Nanobody substitutions against the quinol monooxygenase YgiN

The surface this nanobody covers on YgiN, a quinol monooxygenase from Jiangella, consists mostly of two helical stretches, with small contributions from a strand and a loop. Acidic side chains and histidines lie there among hydrophobic residues. Every structure and effect on binding described here comes from computation rather than measurement.

Target sequence: MSEPFIFVSNHRVKEGRLEELCRLCREYADFVEANEPRAMGFRLSIDDDGPRLSHIIVQPDAAAMDEHLKMAHERIGAALELVDTTSVEVYGQPGPLLAEALRHNADMGVPVAIASERLGGFARPVAA

Starting nanobody: QVQLVESGGGLVQAGGSLRLSCAASGFTGGIFLMAWYRQAPGKEREWVAAISGSGGTTKYADSVKGRFTISRDNAKNTVYLQMNSLKPEDTAVYYCYVWGDGHYWGQGTQVTVSA

Computed backbone of the complex, before any changes:
């Protein structure tokens, strides 16, 4: 049984790297749109302060999130070179690839929250 | 087939230095993070230092900052840990960790620091 899986991360953009990051993020988003048809939602946004990069991914299940990590790992790595991760939140039970990444981030002192008990929710199809 | 081979461990007196190496091979695609972890007897494995795939970013646990330096040779996919001013508390098995298309661990190399 599939259950929507949500990943949220926040990052501080390294000094002098914002323009390069924005370019890489647009390319990354295009890659995911073209190559990961199971992904339900994917957002990268820059806020006005700081600047901060926020990343939201909605997947049909934890396996789709792990597949994303494998398929996009080079683009994820390139973007991670330009930021410092400040928090990660997961809504669902992470699969083995994501779980190991979360442990590494926690080991390095990044706040990581996993909210695996679902009390309720829904997602509506987006009208074409 | 992914292989991680650590070397450079040994016995050293407090205040001394050692240099650990980890050679990574068999990866398909890029390696975007390499790190060192350590595990002392009876304790959980703990993170020591990390270096990005490009080599442009390094990070260190507070307990080793200023004493240890992580570096890499991109041509050989080899990561190094230069350990200076060693303390008995640094005694542990040191493990290489690589994050590429998955997560990979070496078998470890023993570092023993005598008082």
């Amino acid at each position: 049984m599939s259950e929507p899986f949500i990943f949220v991360s926040n990052h501080r953009v390294k000094e002098g790297r914002l323009e390069e990051l924005c370019r890489l993020c647009r390319e990354y988003a295009d890659f995911v749109e073209a190559n990961e048809p199971r992904a339900m939602g994917f957002r990268l946004s820059i806020d006005d302060d700081g600047p901060r990069l926020s990343h939201i991914i909605v997947q049909p299940d934890a396996a789709a999130m792990d597949e994303h990590l494998k398929m996009a790992h080079e683009r994820i790595g390139a973007a991670l070179e330009l930021v410092d991760t400040t928090s990660v939140e997961v809504y669902g039970q992470p699969g083995p690839l994501l779980a190991e990444a979360l442990r590494h981030n926690a080991d390095m002192g990044v706040p990581v929250a996993i909210a695996s008990e679902r009390l309720g929710g829904f997602a509506r199809p987006v009208a074409a | 087939q992914v292989q991680l081979v650590e070397s450079g461990g040994g016995l050293v007196q407090a205040g001394g230095s050692l240099r650990l190496s980890c050679a990574a091979s068999g990866f398909t695609g890029g390696i975007f993070l390499m790190a060192w972890y350590r595990q002392a007897p009876g304790k959980e494995r703990e993170w020591v230092a990390a270096i990005s795939g490009s080599g442009g970013t390094t990070k260190y646990a507070d307990s080793v900052k200023g004493r240890f330096t992580i570096s890499r040779d991109n041509a050989k996919n080899t990561v190094y840990l230069q350990m200076n001013s060693l303390k008995p508390e640094d005694t542990a098995v040191y493990y290489c960790y690589v994050w590429g298309d998955g997560h990979y661990w070496g078998q470890g190399t023993q570092v023993t620091v005598s008082a």

Residues are numbered sequentially along each chain, without an antibody numbering scheme. All substitutions are in the binder, and each mutant is built on and compared with the best design so far.

Q: Binder Gly30 in CDR1 makes a backbone hydrogen bond to target Glu74, Gly56 in CDR2 has no lasting contact, and Trp99 in CDR3 rests on target Ala101. How does G30S+G56D+W99Y compare with the start?

A: It is predicted to bind better, and all three substitutions are kept. Ser30 bonds to target His73 and Glu74 through its backbone and to Glu74 through its hydroxyl. Asp56 finds no steady partner, Tyr99 stays on Ala101, and binder Ser52 loses its hydrogen bond to target Glu81. The new bonds may help, but no single substitution can be credited.

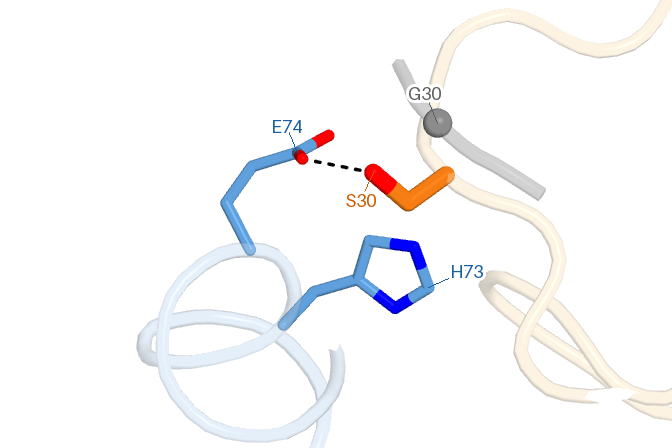
G30S beside target His73 and Glu74, with the old residue gray, the new orange and target residues blue. Only one of the repeated predictions is pictured each time, with dashes for its possible hydrogen bonds; the text goes by what most predictions agree on, which may be fewer bonds.

Q: Binder Gly55 in CDR2 makes no stable contact with the target. What does G55L do?

A: The calculation strongly disfavors it. Leu55 makes no stable contact either, and binder Tyr99 leaves target Ala101. Local contacts do not explain the drop, though the loop may need a backbone shape that glycine adopts more easily.

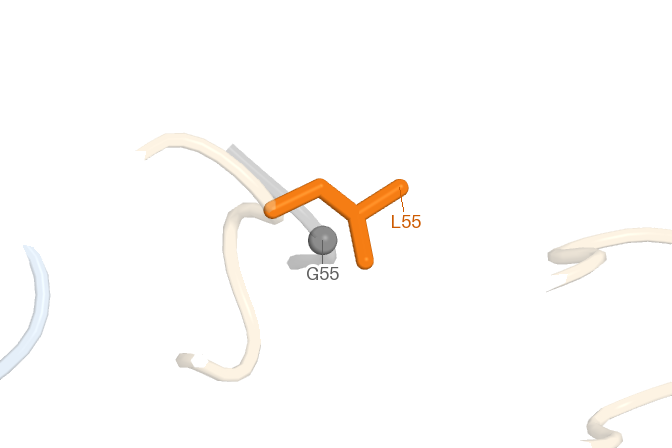
G55L, with no target residue near enough to draw.

Q: Binder Asp101 in CDR3 lies against target His73. How does D101S fare?

A: Predicted binding is about the same, and Asp101 stays. The shorter serine only grazes His73, while binder Ser30 gains contact with that residue, perhaps offsetting the loss.

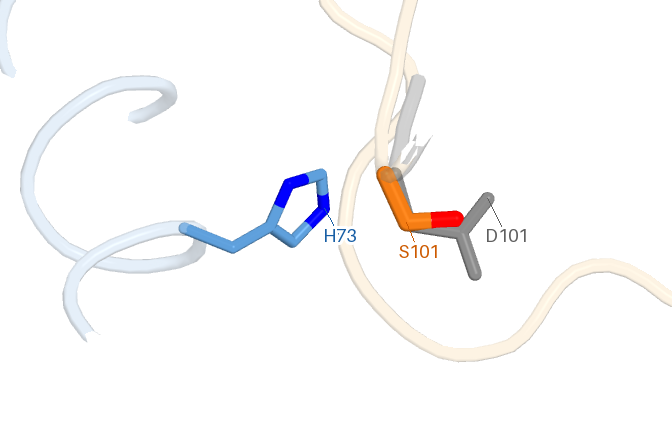
D101S beside target His73.

Q: Binder His103 in CDR3 hydrogen-bonds to the backbone of target Leu97 and Ala101 and rests against Glu100 and Ala101. What follows from H103K?

A: This mutant is expected to be a much weaker binder and is dropped. The model cannot place it reliably, so its contacts are unknown. Lysine might seem a match for target Glu100, but its long, charged chain may fit poorly so close to the helix.

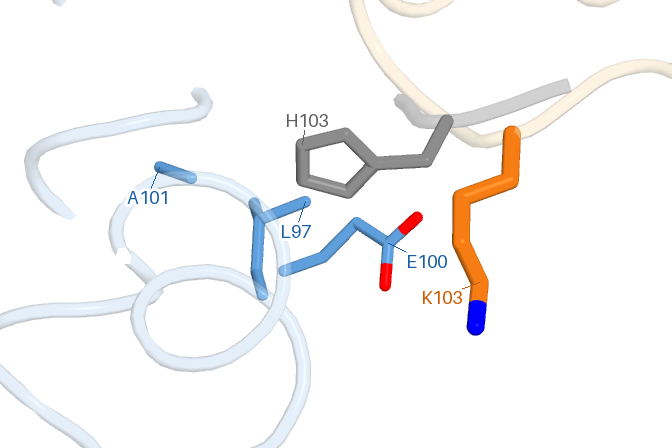
H103K with target Leu97, Glu100 and Ala101.

Q: Binder Phe32 in CDR1 sits against target His73, Ile76, Gly77 and Leu80. What is the effect of F32W?

A: The calculation favors it, and it becomes the best design so far. Trp32 covers the same residues and adds hydrogen bonds to the backbone and side chain of His73. Target Gly77, lacking a side chain, probably leaves room for a broad ring, and tryptophan brings an NH donor that phenylalanine lacks.

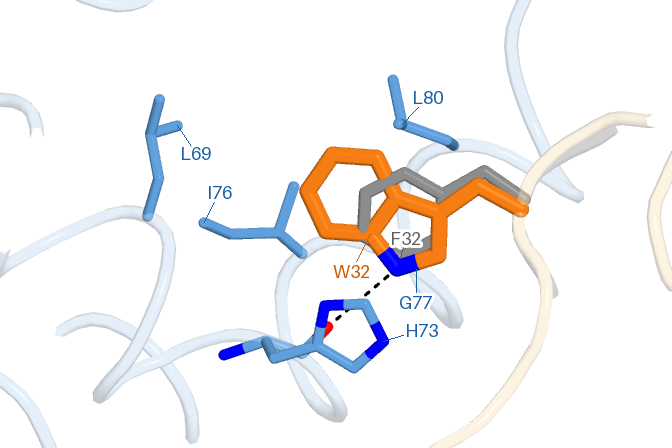
F32W among target Leu69, His73, Ile76, Gly77 and Leu80.

Q: Binder Gly102 in CDR3 only brushes target Leu97. What happens with G102E?

A: It is about level by the score and is not adopted. Glu102 forms a salt bridge with target Lys70, while binder His103 stops resting on target Leu97. These changes may cancel, and exposed charge pairs often add little because water already solvates both partners.

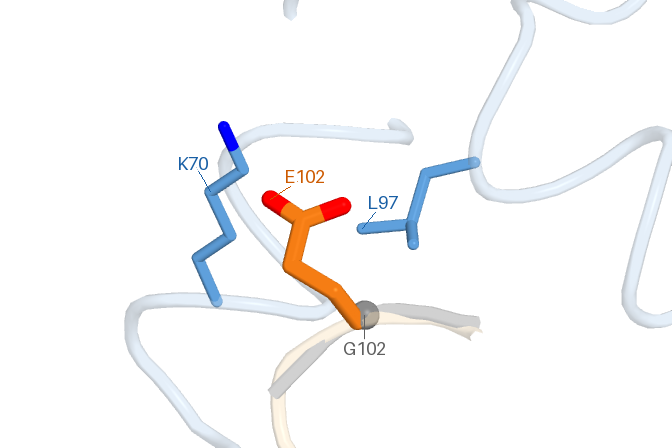
G102E with target Lys70 and Leu97.

Q: Binder Gly55 and Thr58 in CDR2 have no steady partners, while His103 bonds to the backbone of target Leu97 and touches Leu97, Glu100 and Ala101. How does G55L+T58S+H103S fare?

A: By the model it is far less likely to bind, and it is discarded. Leu55 reaches target Lys14, Ser58 remains unpartnered, and Ser103 touches only target Glu100. Binder Ser30, Trp32 and Tyr37 gain contacts with target His73, Leu69 and Arg103, respectively. However, Tyr37 no longer rests on target His104 and Asp107, and binder Lys59 loses its salt bridge to target Asp84. G55L is a plausible culprit given its earlier result, but this mutant cannot separate the three.

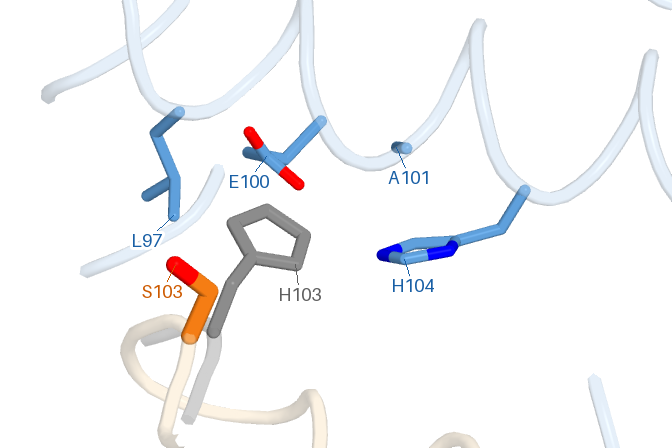
The H103S substitution of the triple mutant, with target Leu97, Glu100, Ala101 and His104.

Q: Binder Leu33 in CDR1 makes only glancing contact with target Met108. What does L33Y do?

A: It is predicted to bind much worse, so leucine stays. Tyr33 contacts target His104, Asp107 and Met108 and hydrogen-bonds to Asp107, and new contacts appear elsewhere. Yet binder Ser30 loses its bonds to target Glu74, and Trp32 its bond to the backbone of target His73. The larger ring may gain on one helix by prying CDR1 from the other.

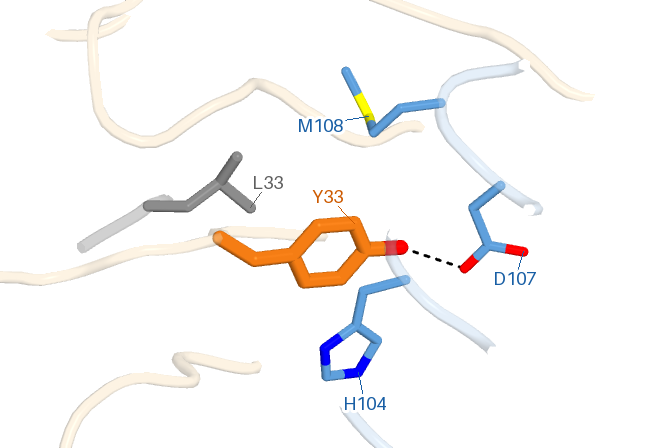
L33Y facing target His104, Asp107 and Met108.

Q: Binder Tyr97 in CDR3 leans on target His104. What comes of Y97N?

A: The mutant is far inferior by the score and is set aside. Asn97 hydrogen-bonds to His104, and binder Tyr99 replaces binder His103 in bonding to the backbone of target Leu97. Binder Tyr37 stops resting on target Asp107, and the salt bridge to target Asp84 disappears. A small amide apparently cannot replace the broad contact of a ring.

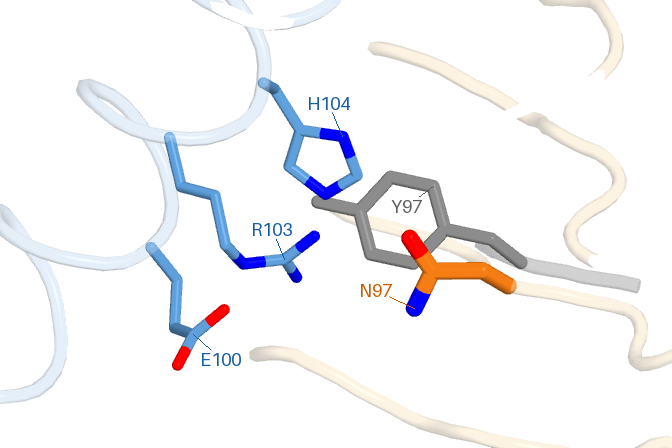
Y97N with target Glu100, Arg103 and His104.

Q: Binder His103 still bonds to the backbone of target Leu97 and lies against Leu97, Glu100 and Ala101. What does H103S do alone?

A: This mutant is expected to be a stronger binder and is carried forward. Ser103 touches only target Glu100, but binder Tyr99 now settles on target Leu97 and bonds to its backbone. Binder Tyr37 trades target His104 for a hydrogen bond to target Arg103, and the salt bridge to target Asp84 is lost. A smaller residue may let Tyr99 seat more closely. The triple mutant's drop therefore probably involves its other substitutions.

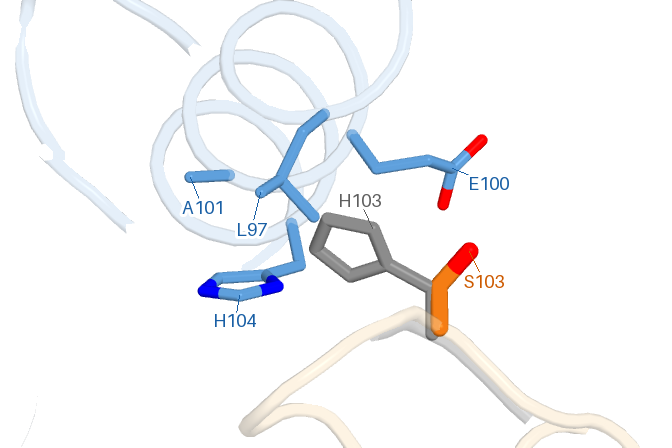
H103S with target Leu97, Glu100, Ala101 and His104.

Q: Binder Lys59 in CDR2 now just skims target Asp84. How does K59P fare?

A: It is strongly disfavored by the calculation and is not kept. No reliable bound arrangement emerges. Proline restricts the backbone and removes its NH, so the cost may lie in the nanobody's own structure.

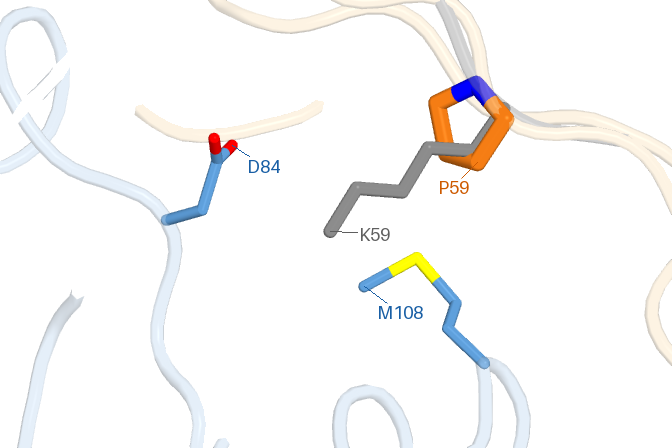
K59P laid onto the earlier design's pose, near target Asp84 and Met108.

Q: Binder Trp32 hydrogen-bonds to target His73 and covers His73, Ile76, Gly77 and Leu80. What is the effect of W32F?

A: The mutant is predicted to bind worse, so tryptophan remains. Phe32 covers the same patch without the hydrogen bonds. Together with the forward substitution, this suggests that the indole's polar contact matters, perhaps along with its larger surface.

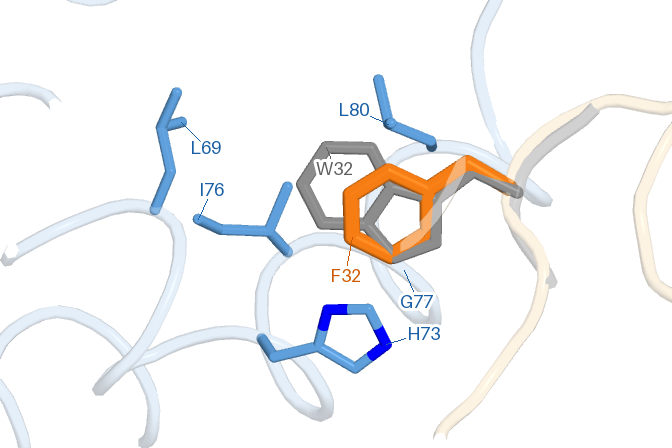
W32F among target Leu69, His73, Ile76, Gly77 and Leu80.

Q: Binder Ser103 rests against target Glu100. What happens with S103T?

A: The calculation has no clear preference, and serine is retained. Thr103 makes the same contact, suggesting that an extra methyl group fits but adds little.

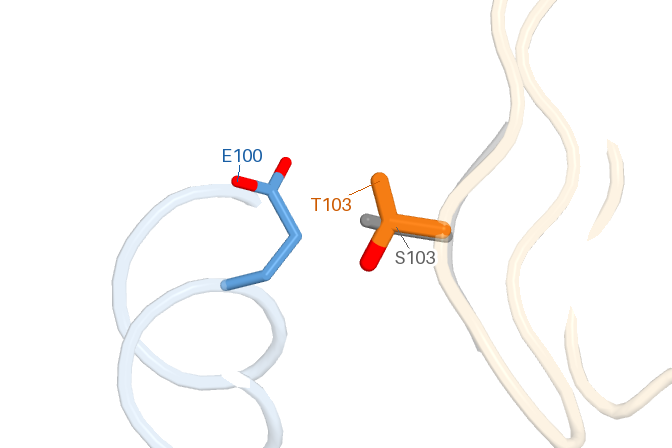
S103T beside target Glu100.

Q: Binder Tyr97 now both leans on target His104 and hydrogen-bonds to it. What does Y97D do?

A: Binding becomes far less likely by the model, and the substitution is dropped. Asp97 keeps both kinds of contact, so these alone do not explain the result. Losing the ring and placing a negative charge near target Glu100 may both be costly.

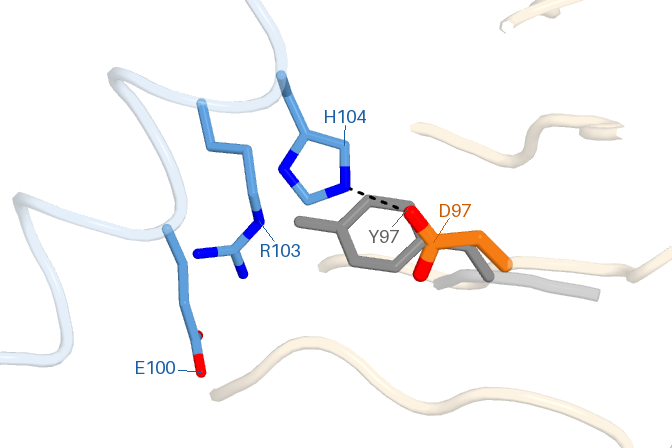
Y97D with target Glu100, Arg103 and His104.

Q: Binder Ser54 in CDR2 bonds to target Glu81 through both backbone and hydroxyl. How does S54R fare?

A: It is expected to bind about equally well, and Ser54 stays. Arg54 keeps the backbone bond and lies along Glu81, but loses the side-chain bond and comes near target Arg17. Binder Asp56 also approaches Glu81. These like-charge pairings may offset any gain from the added contact.

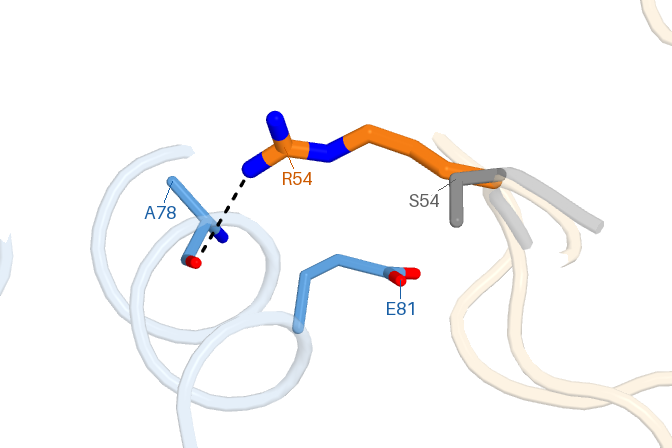
S54R beside target Ala78 and Glu81.

Q: Binder Gly102 has only a light touch on target Leu97. What follows from G102A?

A: Predicted binding hardly changes, and glycine is kept. Ala102 touches that leucine just as lightly, so its methyl group seems neither to fill a gap nor to clash.

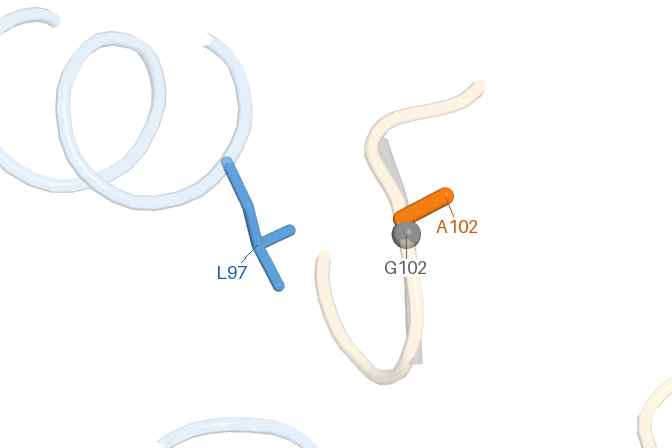
G102A beside target Leu97.

Q: Binder Tyr97 holds target His104 through close contact and a hydrogen bond. What is the effect of Y97S?

A: By the score it is far inferior, and tyrosine stays. Ser97 scarcely reaches His104. Binder Tyr37 regains its contacts with that histidine and binder Asp101 meets target His73, but these apparently cannot make up for the missing ring.

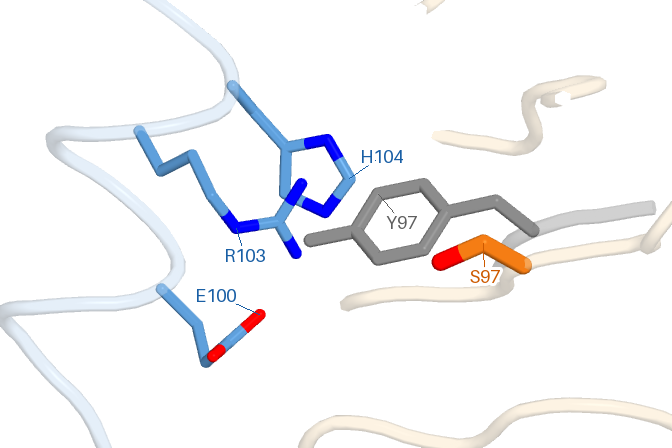
Y97S with target Glu100, Arg103 and His104.

The best design overall carries G30S+F32W+G56D+W99Y+H103S. It is predicted to bind far better than the start, and its interface is modelled with confidence.

Final sequence: QVQLVESGGGLVQAGGSLRLSCAASGFTGSIWLMAWYRQAPGKEREWVAAISGSGDTTKYADSVKGRFTISRDNAKNTVYLQMNSLKPEDTAVYYCYVYGDGSYWGQGTQVTVSA

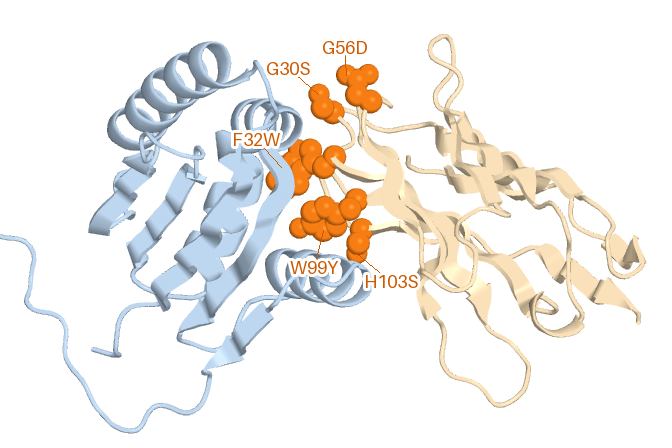
The final complex, with the target pale blue, the binder pale orange and side chains that differ from the start as orange spheres.

The predictions favor a binder that lays aromatic side chains on both helical stretches. On one, binder position 32 prefers tryptophan, which covers the patch around target Gly77 and hydrogen-bonds to His73. On the other, binder Tyr97 holds target His104, and asparagine, aspartate and serine all fall far short. Binder Tyr99 spans target Leu97, Glu100, Ala101 and His104, apparently helped by a small hydroxyl residue, serine or threonine, at binder position 103.

Around these rings, the modelled interface uses hydrogen-bond donors to meet acidic residues: binder Ser30 for target Glu74, binder Gly53 and Ser54 for target Glu81, and framework Tyr37 for target Asp107. Binder Leu33 and Trp47 cover target Met108.

The predictions argue against leucine at binder position 55, proline at 59, tyrosine at 33, lysine at 103 and small polar residues at 97, while added charges at 54 and 102 bring no clear gain. They favor new contacts that leave the aromatic anchors and the CDR1 hydrogen bonds in place.